The target is a VOC domain-containing protein: MLAALDHVQLAAPPGTEDALRAFYTGALGMTEIPKPPVLAARGGCWFRAGSVQLHVGVERDFRPAKKAHPGLRVTGIDALAARLTAHGAPVTWDDDLPGHRRFYSEDPAGNRLEFLQPH

The starting binder is an antibody Fv: VH: QVQLVQSGAEVKKPGASVKVSCKAFGYNFGYYAIHWVRQAPGQGLEWVGWIQPKSGETRYAQKFQGRVTMTRDTSISTAYMELSRLRSDDTAVYYCARLYVFPPDKGLSWGQGTMVTVSS VL: DIQMTQSPSSVSASVGDRVTIACQASQYINVFLNWYQQRPGKAPQLLIYAASNLQSGVPSRFSGSGSGTDFTLTINSLQPEDFATYYCQQMDSVPITFGGGTKLEIK

Predicted starting complex, target first:
């Protein structure tokens, strides 16, 4: 039986790791976690916040998906949107999901991210 | 090494415009917002706004709305700030900077500053 | 807009002294506050990020504390090179705002 979502794998071009660290740790407040040594040679970086794990792997011909994205439940969504805006990340609110407040943003590689908070 | 290099000092008359450049080195220019911050002689630091180089999106402090235009040229990794209808109280050093609060590396960098003097 | 109230505006101290500088935000900003040192004629340099984290290469005599609205920069055992102006800065929302500065002068 499925038990839980362990992580979401995202992708990014080679050489984005410093920008990804600045975004995921610097703006989102996640913690970088170490990759196993056997995987570290591939590049990329892994991040955690509580039970949420995002793994960003290197993909040489990476093109961000137009629709596919993780949806991340958050607390204090207004403060988060303001903080992302203060760091120059895009913030696009919408009202289309009943029972939630939500906005979309992007990481430096262009990965679409959805942030949502139940009413 | 991450470095932001700004254009040289400018002397302008009231009513003119000035355009300051900020060339980025040592990182992918599209990945970080460029903030502009000014400091009048003997005074504190004042945020002017930011530009996101990838999208061209901008945010300006209300005080500068209508007088400032921030642009970029991604082909040469350069951001620009143009301030119009200059007044003597626009005399300041103008800095470009990468700003964020949780740097996983050396993260923050400031340009050397560009002195803009507005006098008759 | 978030106002950053910094105090004192200036302080006169001797080498070896302990100096404490306060910064108060007009609304809750969690830990999204940086401290900068600025020497005359130079760009600001980051000292403390996220309220309490020492930037690489900054001496351990510098420390930061606080969260929410009240923040403190402390310099233990003041050195000659520490005589400069210090600014707090919030990164919680636009417009980005700075404290008014604290000029630290040799007594």
């Amino acid at each position: 039986m499925l038990a839980a979502l362990d992580h979401v794998q995202l992708a990014a071009p080679p050489g984005t790791e410093d920008a990804l660290r600045a975004f995921y740790t610097g703006a989102l407040g996640m913690t970088e976690i170490p990759k196993p040594p056997v995987l570290a040679a591939r590049g990329g970086c892994w991040f955690r916040a509580g039970s949420v794990q995002l793994h960003v792997g290197v993909e040489r011909d990476f093109r961000p998906a137009k629709k596919a994205h993780p949806g991340l439940r958050v607390t204090g969504i207004d403060a988060l949107a303001a903080r992302l805006t203060a760091h120059g990340a895009p913030v696009t609110w919408d009202d289309d999901l009943p029972g939630h407040r939500r906005f979309y943003s992007e990481d430096p590689a262009g990965n679409r991210l959805e942030f949502l908070q139940p009413h | 090494q991450v470095q932001l290099v700004q254009s040289g000092a400018e002397v302008k008359k009231p009513g003119a415009s000035v355009k300051v450049s900020c060339k980025a080195f040592g990182y992918n220019f599209g990945y970080y917002a460029i903030h502009w911050v000014r400091q009048a002689p003997g005074q504190g630091l004042e945020w002017v706004g930011w530009i996101q180089p990838k999208s061209g999106e901008t945010r300006y402090a209300q005080k500068f709305q209508g007088r400032v235009t921030m642009t970029r040229d991604t082909s040469i990794s350069t951001a620009y700030m143009e301030l119009s209808r200059l007044r003597s109280d626009d005399t300041a050093v103008y800095y470009c900077a990468r700003l964020y609060v949780f740097p996983p590396d050396k993260g923050l960098s400031w340009g050397q500053g560009t002195m803009v003097t507005v006098s008759s | 807009d978030i106002q950053m109230t910094q105090s004192p505006s200036s302080v006169s101290a001797s080498v070896g002294d302990r100096v404490t500088i306060a910064c108060q935000a007009s609304q809750y900003i969690n830990v999204f506050l940086n401290w900068y040192q600025q020497r005359p004629g130079k760009a600001p340099q980051l000292l403390i990020y996220a309220a309490s984290n020492l930037q690489s290469g900054v001496p351990s005599r510098f420390s930061g504390s606080g969260s929410g609205t009240d923040f403190t920069l402390t310099i233990n055992s003041l050195q000659p090179e520490d005589f400069a102006t210090y600014y707090c800065q919030q990164m919680d929302s636009v417009p980005i705002t700075f404290g008014g500065g604290t000029k630290l002068e040799i007594k």

The site is mostly helical, spanning Thr16 to Gly26 and Ala79 to His87, with loop residues such as Gly88 and Pro108 alongside. Binder residues carry H: or L: for the heavy or light chain and are numbered sequentially along each; target residues have no prefix. The heavy chain covers the first stretch, and both chains meet the second. All structures and binding effects here are a model's plausible estimates, and none is measured. Each variant is built on the template, the best design so far.

The short version for H:Y31F, H:L99V and H:P104S together: predicted binding is worse than for the start. In CDR-H1, H:Phe31 rests against Thr16, Ala19 and Pro108 just as the tyrosine does. In CDR-H3, neither H:Leu99 nor H:Val99 has a lasting target contact, while H:Ser104 trades the proline's packing on Ala22 for a hydrogen bond to Asp18. Elsewhere, the L:Met91 backbone gains a hydrogen bond to His87, and H:Phe102 leaves Gly26. Losing the rigid proline may loosen the loop, but the mutations cannot be judged separately.

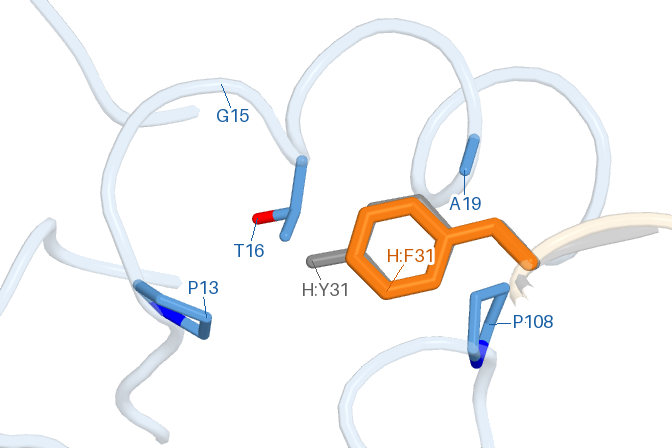
H:Y31F near Thr16, Ala19 and Pro108, with the old side chain gray, the new one orange and target residues blue. In every panel, a dashed line is a polar contact in that particular model; the discussion ignores those that don't recur across predictions.

In simulations of the complex, the variant with H:Q52E, H:F102H and H:P104T is predicted to bind far less favorably than the template. Beforehand, H:Gln52 in CDR-H2 grazes Gly88, H:Phe102 lies against Thr25 and Gly26, and H:Pro104 meets Ala22. The variant has no reliable placement on the target, so its contacts cannot be read. Making two nonpolar CDR-H3 contacts more polar could be responsible, as could the added charge.

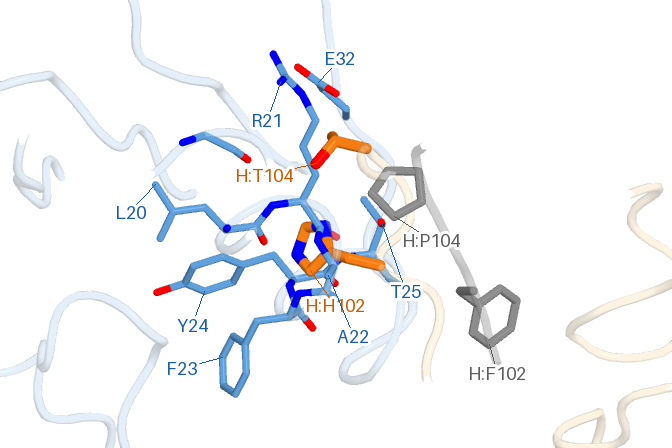
H:F102H and H:P104T laid onto the template's pose, near Arg21, Ala22 and Thr25.

Status of L:F32D: predicted affinity falls far below the template's. L:Phe32 in CDR-L1 packs against Arg83, offering a broad ring to the long arginine side chain. Aspartate might in principle pair with that positive charge, but the model finds no trustworthy pose. The likely reading is that a short carboxylate cannot replace the aromatic surface.

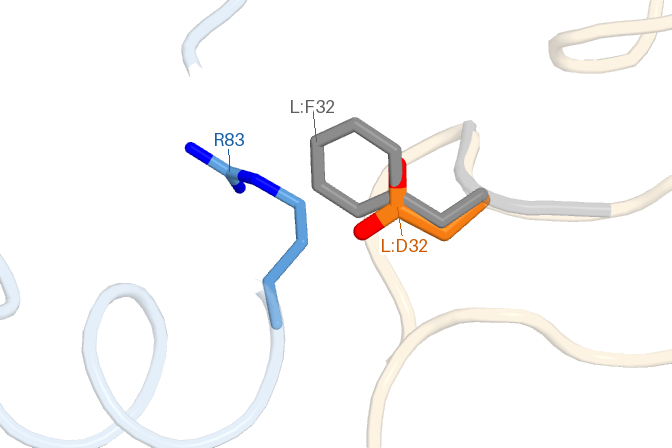
L:F32D laid onto the template's pose, beside Arg83.

In brief, L:I96Y is expected to leave binding about the same. L:Ile96 in CDR-L3 sits against Ala86, whereas the tyrosine only brushes Ala82 and Arg83, with the binder in a different pose. The larger ring seems to be accommodated by repositioning, with no net benefit, and the template keeps isoleucine.

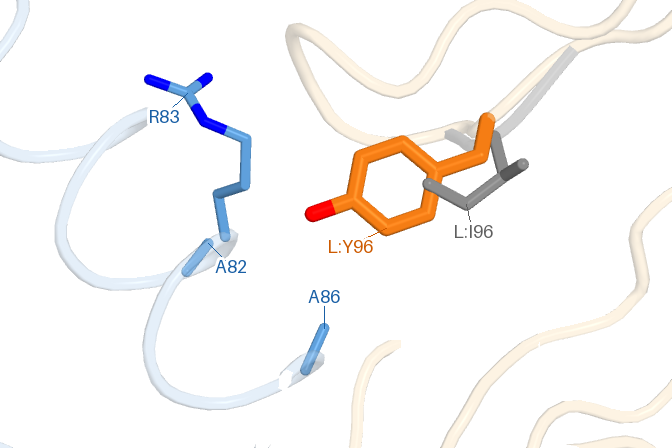
L:I96Y near Ala82, Arg83 and Ala86, with the old binder laid onto the new pose.

Modelled with the target, the H:H35W variant is expected to bind less favorably than the template. This CDR-H1 position makes only glancing contact with Ala86, as either histidine or tryptophan. However, the pose shifts: H:Tyr31 loses its packing on Ala19, H:Tyr32 its hydrogen bond to that residue's backbone, and H:Pro104 its contact with Ala22. The bulky indole probably nudges the heavy chain away from this helix.

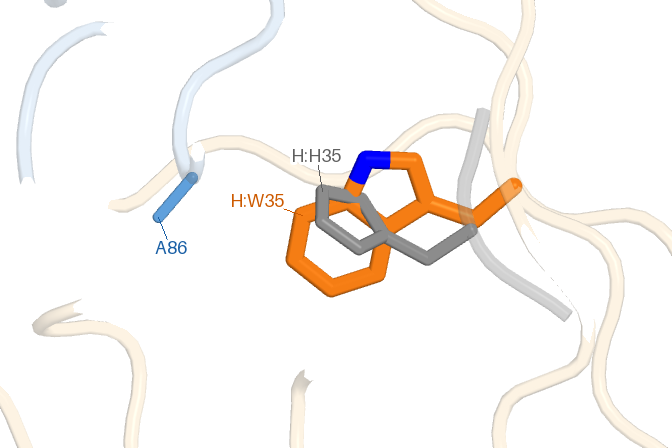
H:H35W beside Ala86.

Status of H:Y32S, H:Y100H and L:I96G combined: computed affinity is diminished. H:Ser32 gives up the tyrosine's packing and hydrogen bond at Ala19 and just reaches Gly88. H:His100 in CDR-H3 stays against His87 and bonds to its backbone, but loses Ala22, while L:Gly96 has no side chain to cover Ala86. As the pose shifts, H:Tyr31 leaves Thr16 and Ala19, and H:Trp50 loses its hydrogen bond to the Thr85 backbone. All three mutations shrink a contacting residue, so any could contribute.

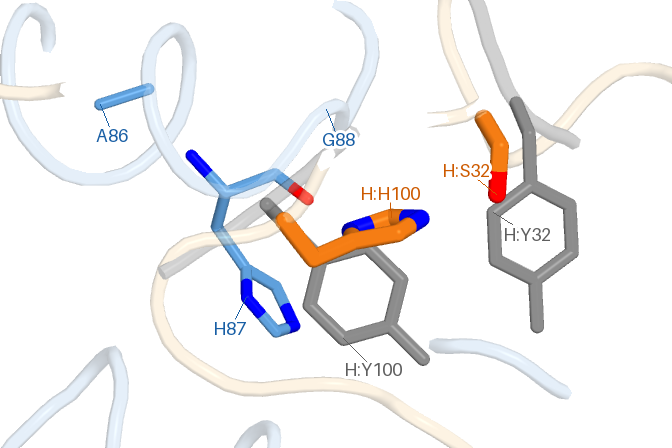
H:Y100H and H:Y32S near Ala86, His87 and Gly88, with the old binder laid onto the new pose.

The short version for H:F102Y: better predicted binding, and this variant becomes the template. The phenylalanine in CDR-H3 contacts Thr25 and Gly26, while the tyrosine here contacts only Gly26. Its hydroxyl may suit a partly exposed position while preserving the ring, but no new hydrogen bond to the target appears, and the contacts do not explain the gain.

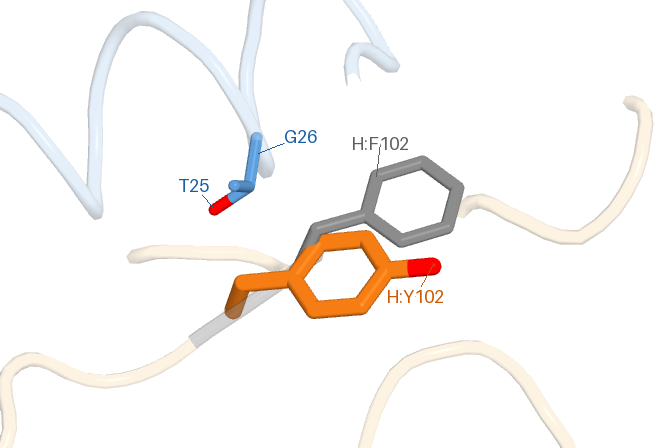
H:F102Y beside Thr25 and Gly26.

In the simulated complex, the L:V94I variant is predicted to bind more favorably than the template. Both side chains at this CDR-L3 position lie against Thr85 and Ala86. Isoleucine keeps valine's branched shape and adds one carbon, which plausibly fills the space over these small residues more snugly. The mutation is carried forward with H:F102Y.

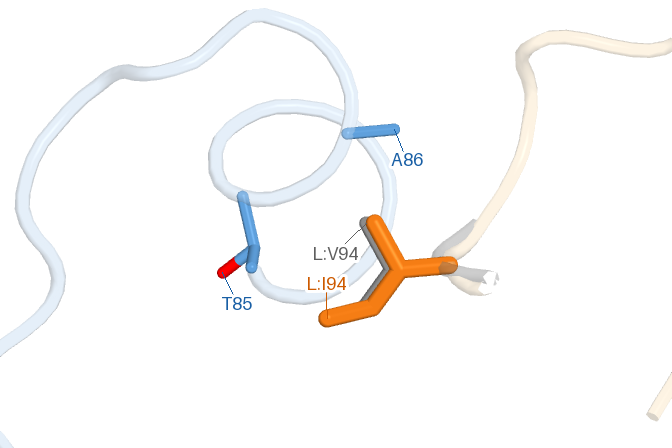
L:V94I beside Thr85 and Ala86.

Status of H:D105H: predicted affinity stays about level with the template's. H:Asp105 in CDR-H3 touches Asp18, bringing two negative charges close together, whereas histidine makes no persistent target contact. Relief from repulsion may be offset by lost packing, or both may matter little. The mutation is not kept.

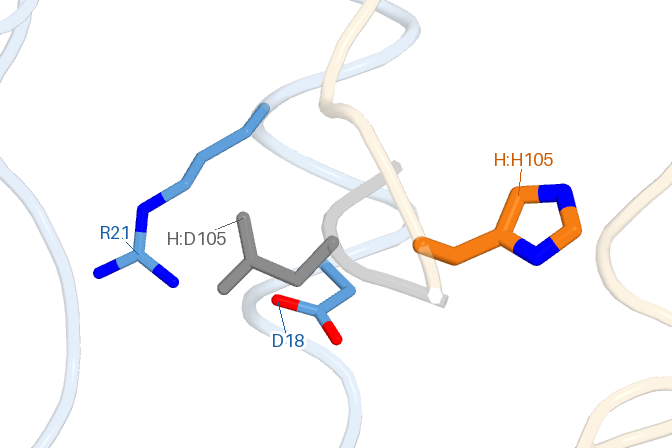
H:D105H near Asp18 and Arg21.

For H:G30I, the prediction is essentially no change in binding. Neither glycine nor isoleucine at this CDR-H1 position holds a contact with the target, so the added hydrophobic surface apparently has nothing there to cover. The template stays as it is.

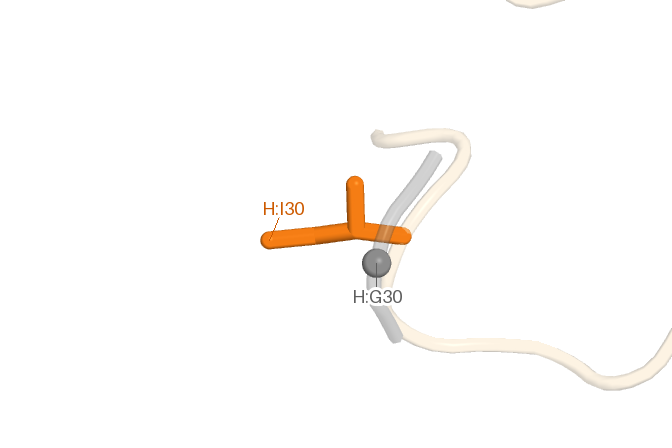
H:G30I, with no target residue close enough to be drawn.

In simulations, the variant carrying H:E57V, H:D105N and L:D92Q is predicted to bind more favorably than the template, and all three mutations are carried forward. In CDR-L3, L:Asp92 makes only a backbone-to-backbone hydrogen bond with Arg83. L:Gln92 keeps it, packs against Arg83, and adds hydrogen bonds to that arginine and to the Ala79 backbone. Glutamine reaches farther than aspartate, and its amide can both donate and accept.

On the heavy chain, H:Asn105 removes the like charge near Asp18, and H:Val57 in CDR-H2 drops a faint contact with Pro90; neither engages the target steadily. H:Tyr100 also gains a hydrogen bond to the His87 backbone, and H:Pro103 settles against Asp18 and Arg21. The contacts point toward the glutamine, though this variant alone cannot assign credit.

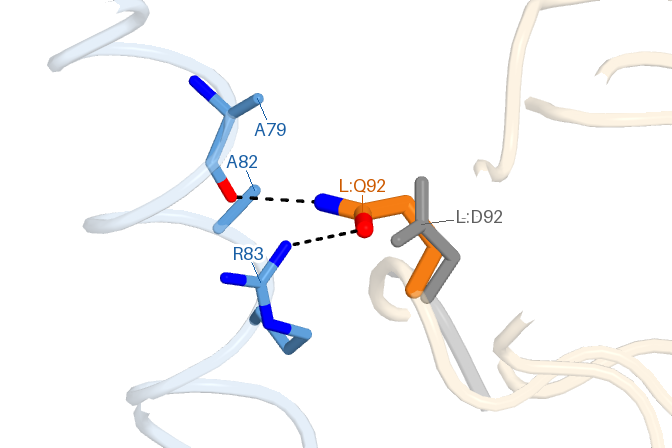
L:D92Q near Ala79, Ala82 and Arg83.

Status of H:Y32A: modelled affinity drops relative to the template. H:Tyr32 both covers Ala19 and hydrogen-bonds to its backbone, and alanine does neither. CDR-H3 contacts also rearrange: H:Val101 picks up His87 and H:Pro104 picks up Ala22, while H:Tyr100 loses its bond to His87 and H:Pro103 leaves Asp18 and Arg21. As a lone mutation, this suggests that the tyrosine anchors CDR-H1 and may help position the neighboring loop.

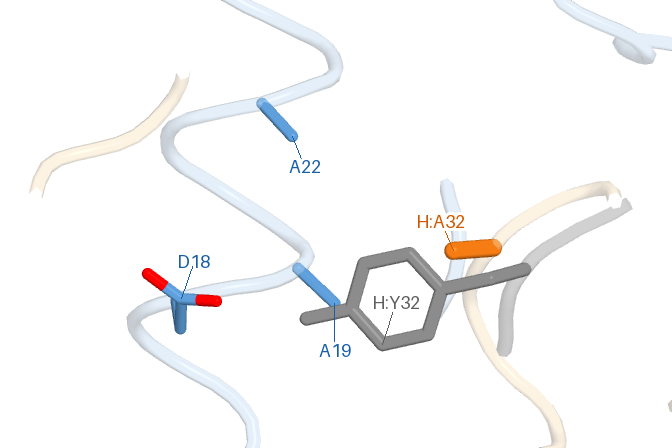
H:Y32A near Asp18, Ala19 and Ala22.

The short version for L:Q92D: far worse predicted binding. Restoring aspartate leaves only the backbone bond with Arg83, removing the other contacts to that residue and to Ala79. The H:Tyr100 bond to His87 and the H:Pro103 contact with Arg21 go too. Because H:Val57 and H:Asn105 remain, this isolates L:Gln92 as a major contributor in this template. Near Arg83, reach and hydrogen bonding appear to count for more than opposite charge.

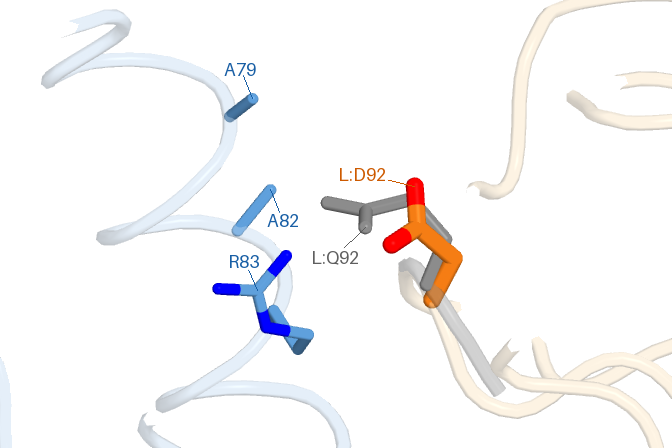
L:Q92D near Ala79, Ala82 and Arg83.

In the modelled complex, the variant with H:Y32S, H:H35N and H:Y102F is expected to bind less favorably than the template. H:Ser32 loses hold of Ala19, as does the adjacent H:Tyr31, and H:Asn35 lacks the histidine's light touch on Ala86. H:Phe102 lies against Asp18, Arg21 and Ala22, whereas the template's tyrosine covers Thr25 and Gly26. The loss agrees with the single mutations favoring H:Tyr32 and H:Tyr102, though each change's share is unknown.

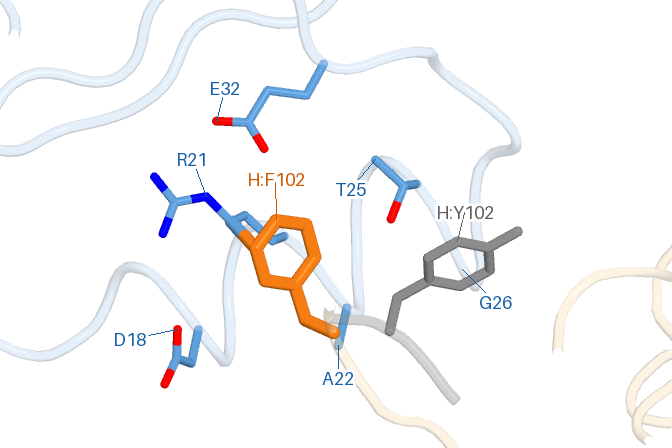
H:Y102F near Asp18, Arg21, Ala22, Thr25 and Gly26.

The best design overall carries H:E57V, H:F102Y, H:D105N, L:D92Q and L:V94I, and is predicted to bind far better than the start: VH: QVQLVQSGAEVKKPGASVKVSCKAFGYNFGYYAIHWVRQAPGQGLEWVGWIQPKSGVTRYAQKFQGRVTMTRDTSISTAYMELSRLRSDDTAVYYCARLYVYPPNKGLSWGQGTMVTVSS VL: DIQMTQSPSSVSASVGDRVTIACQASQYINVFLNWYQQRPGKAPQLLIYAASNLQSGVPSRFSGSGSGTDFTLTINSLQPEDFATYYCQQMQSIPITFGGGTKLEIK

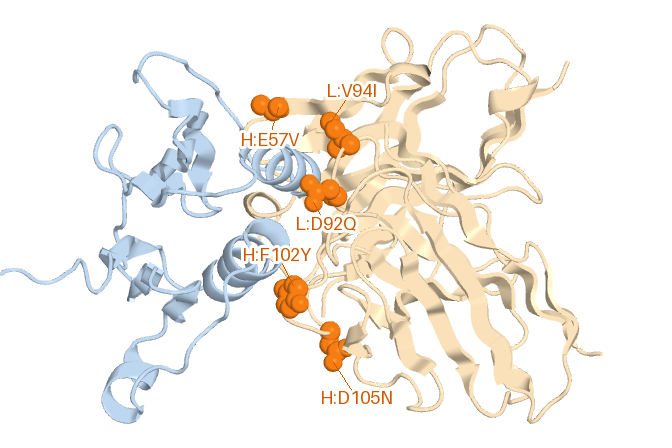
The whole final complex, with the target pale blue, the binder pale orange and side chains that differ from the start as orange spheres.

Against this target, the predictions favor aromatic rings over the small residues of the first helical stretch: H:Tyr32 on Ala19, bonded to its backbone, and H:Tyr102 on Thr25 and Gly26. Around Arg83 they favor the ring of L:Phe32 and the long, neutral amide of L:Gln92. Over Thr85 and Ala86, they prefer L:Ile94 to the smaller valine.

The modelled interface also includes H:Tyr31 on Thr16, Ala19 and Pro108, H:Trp50 and H:Gln52 around Gly88, H:Tyr100 and L:Met91 on His87, and a salt bridge from H:Lys106 to Asp18, although no variant tests these individually. L:Ile96 covers Ala86, and tyrosine there brings no advantage.

The predictions argue against aspartate in place of L:Phe32 or L:Gln92 despite the nearby arginine, against small replacements for H:Tyr32, and against tryptophan's bulk in place of H:His35. Polar replacements for H:Pro104 also merit caution, though they appear only alongside other mutations.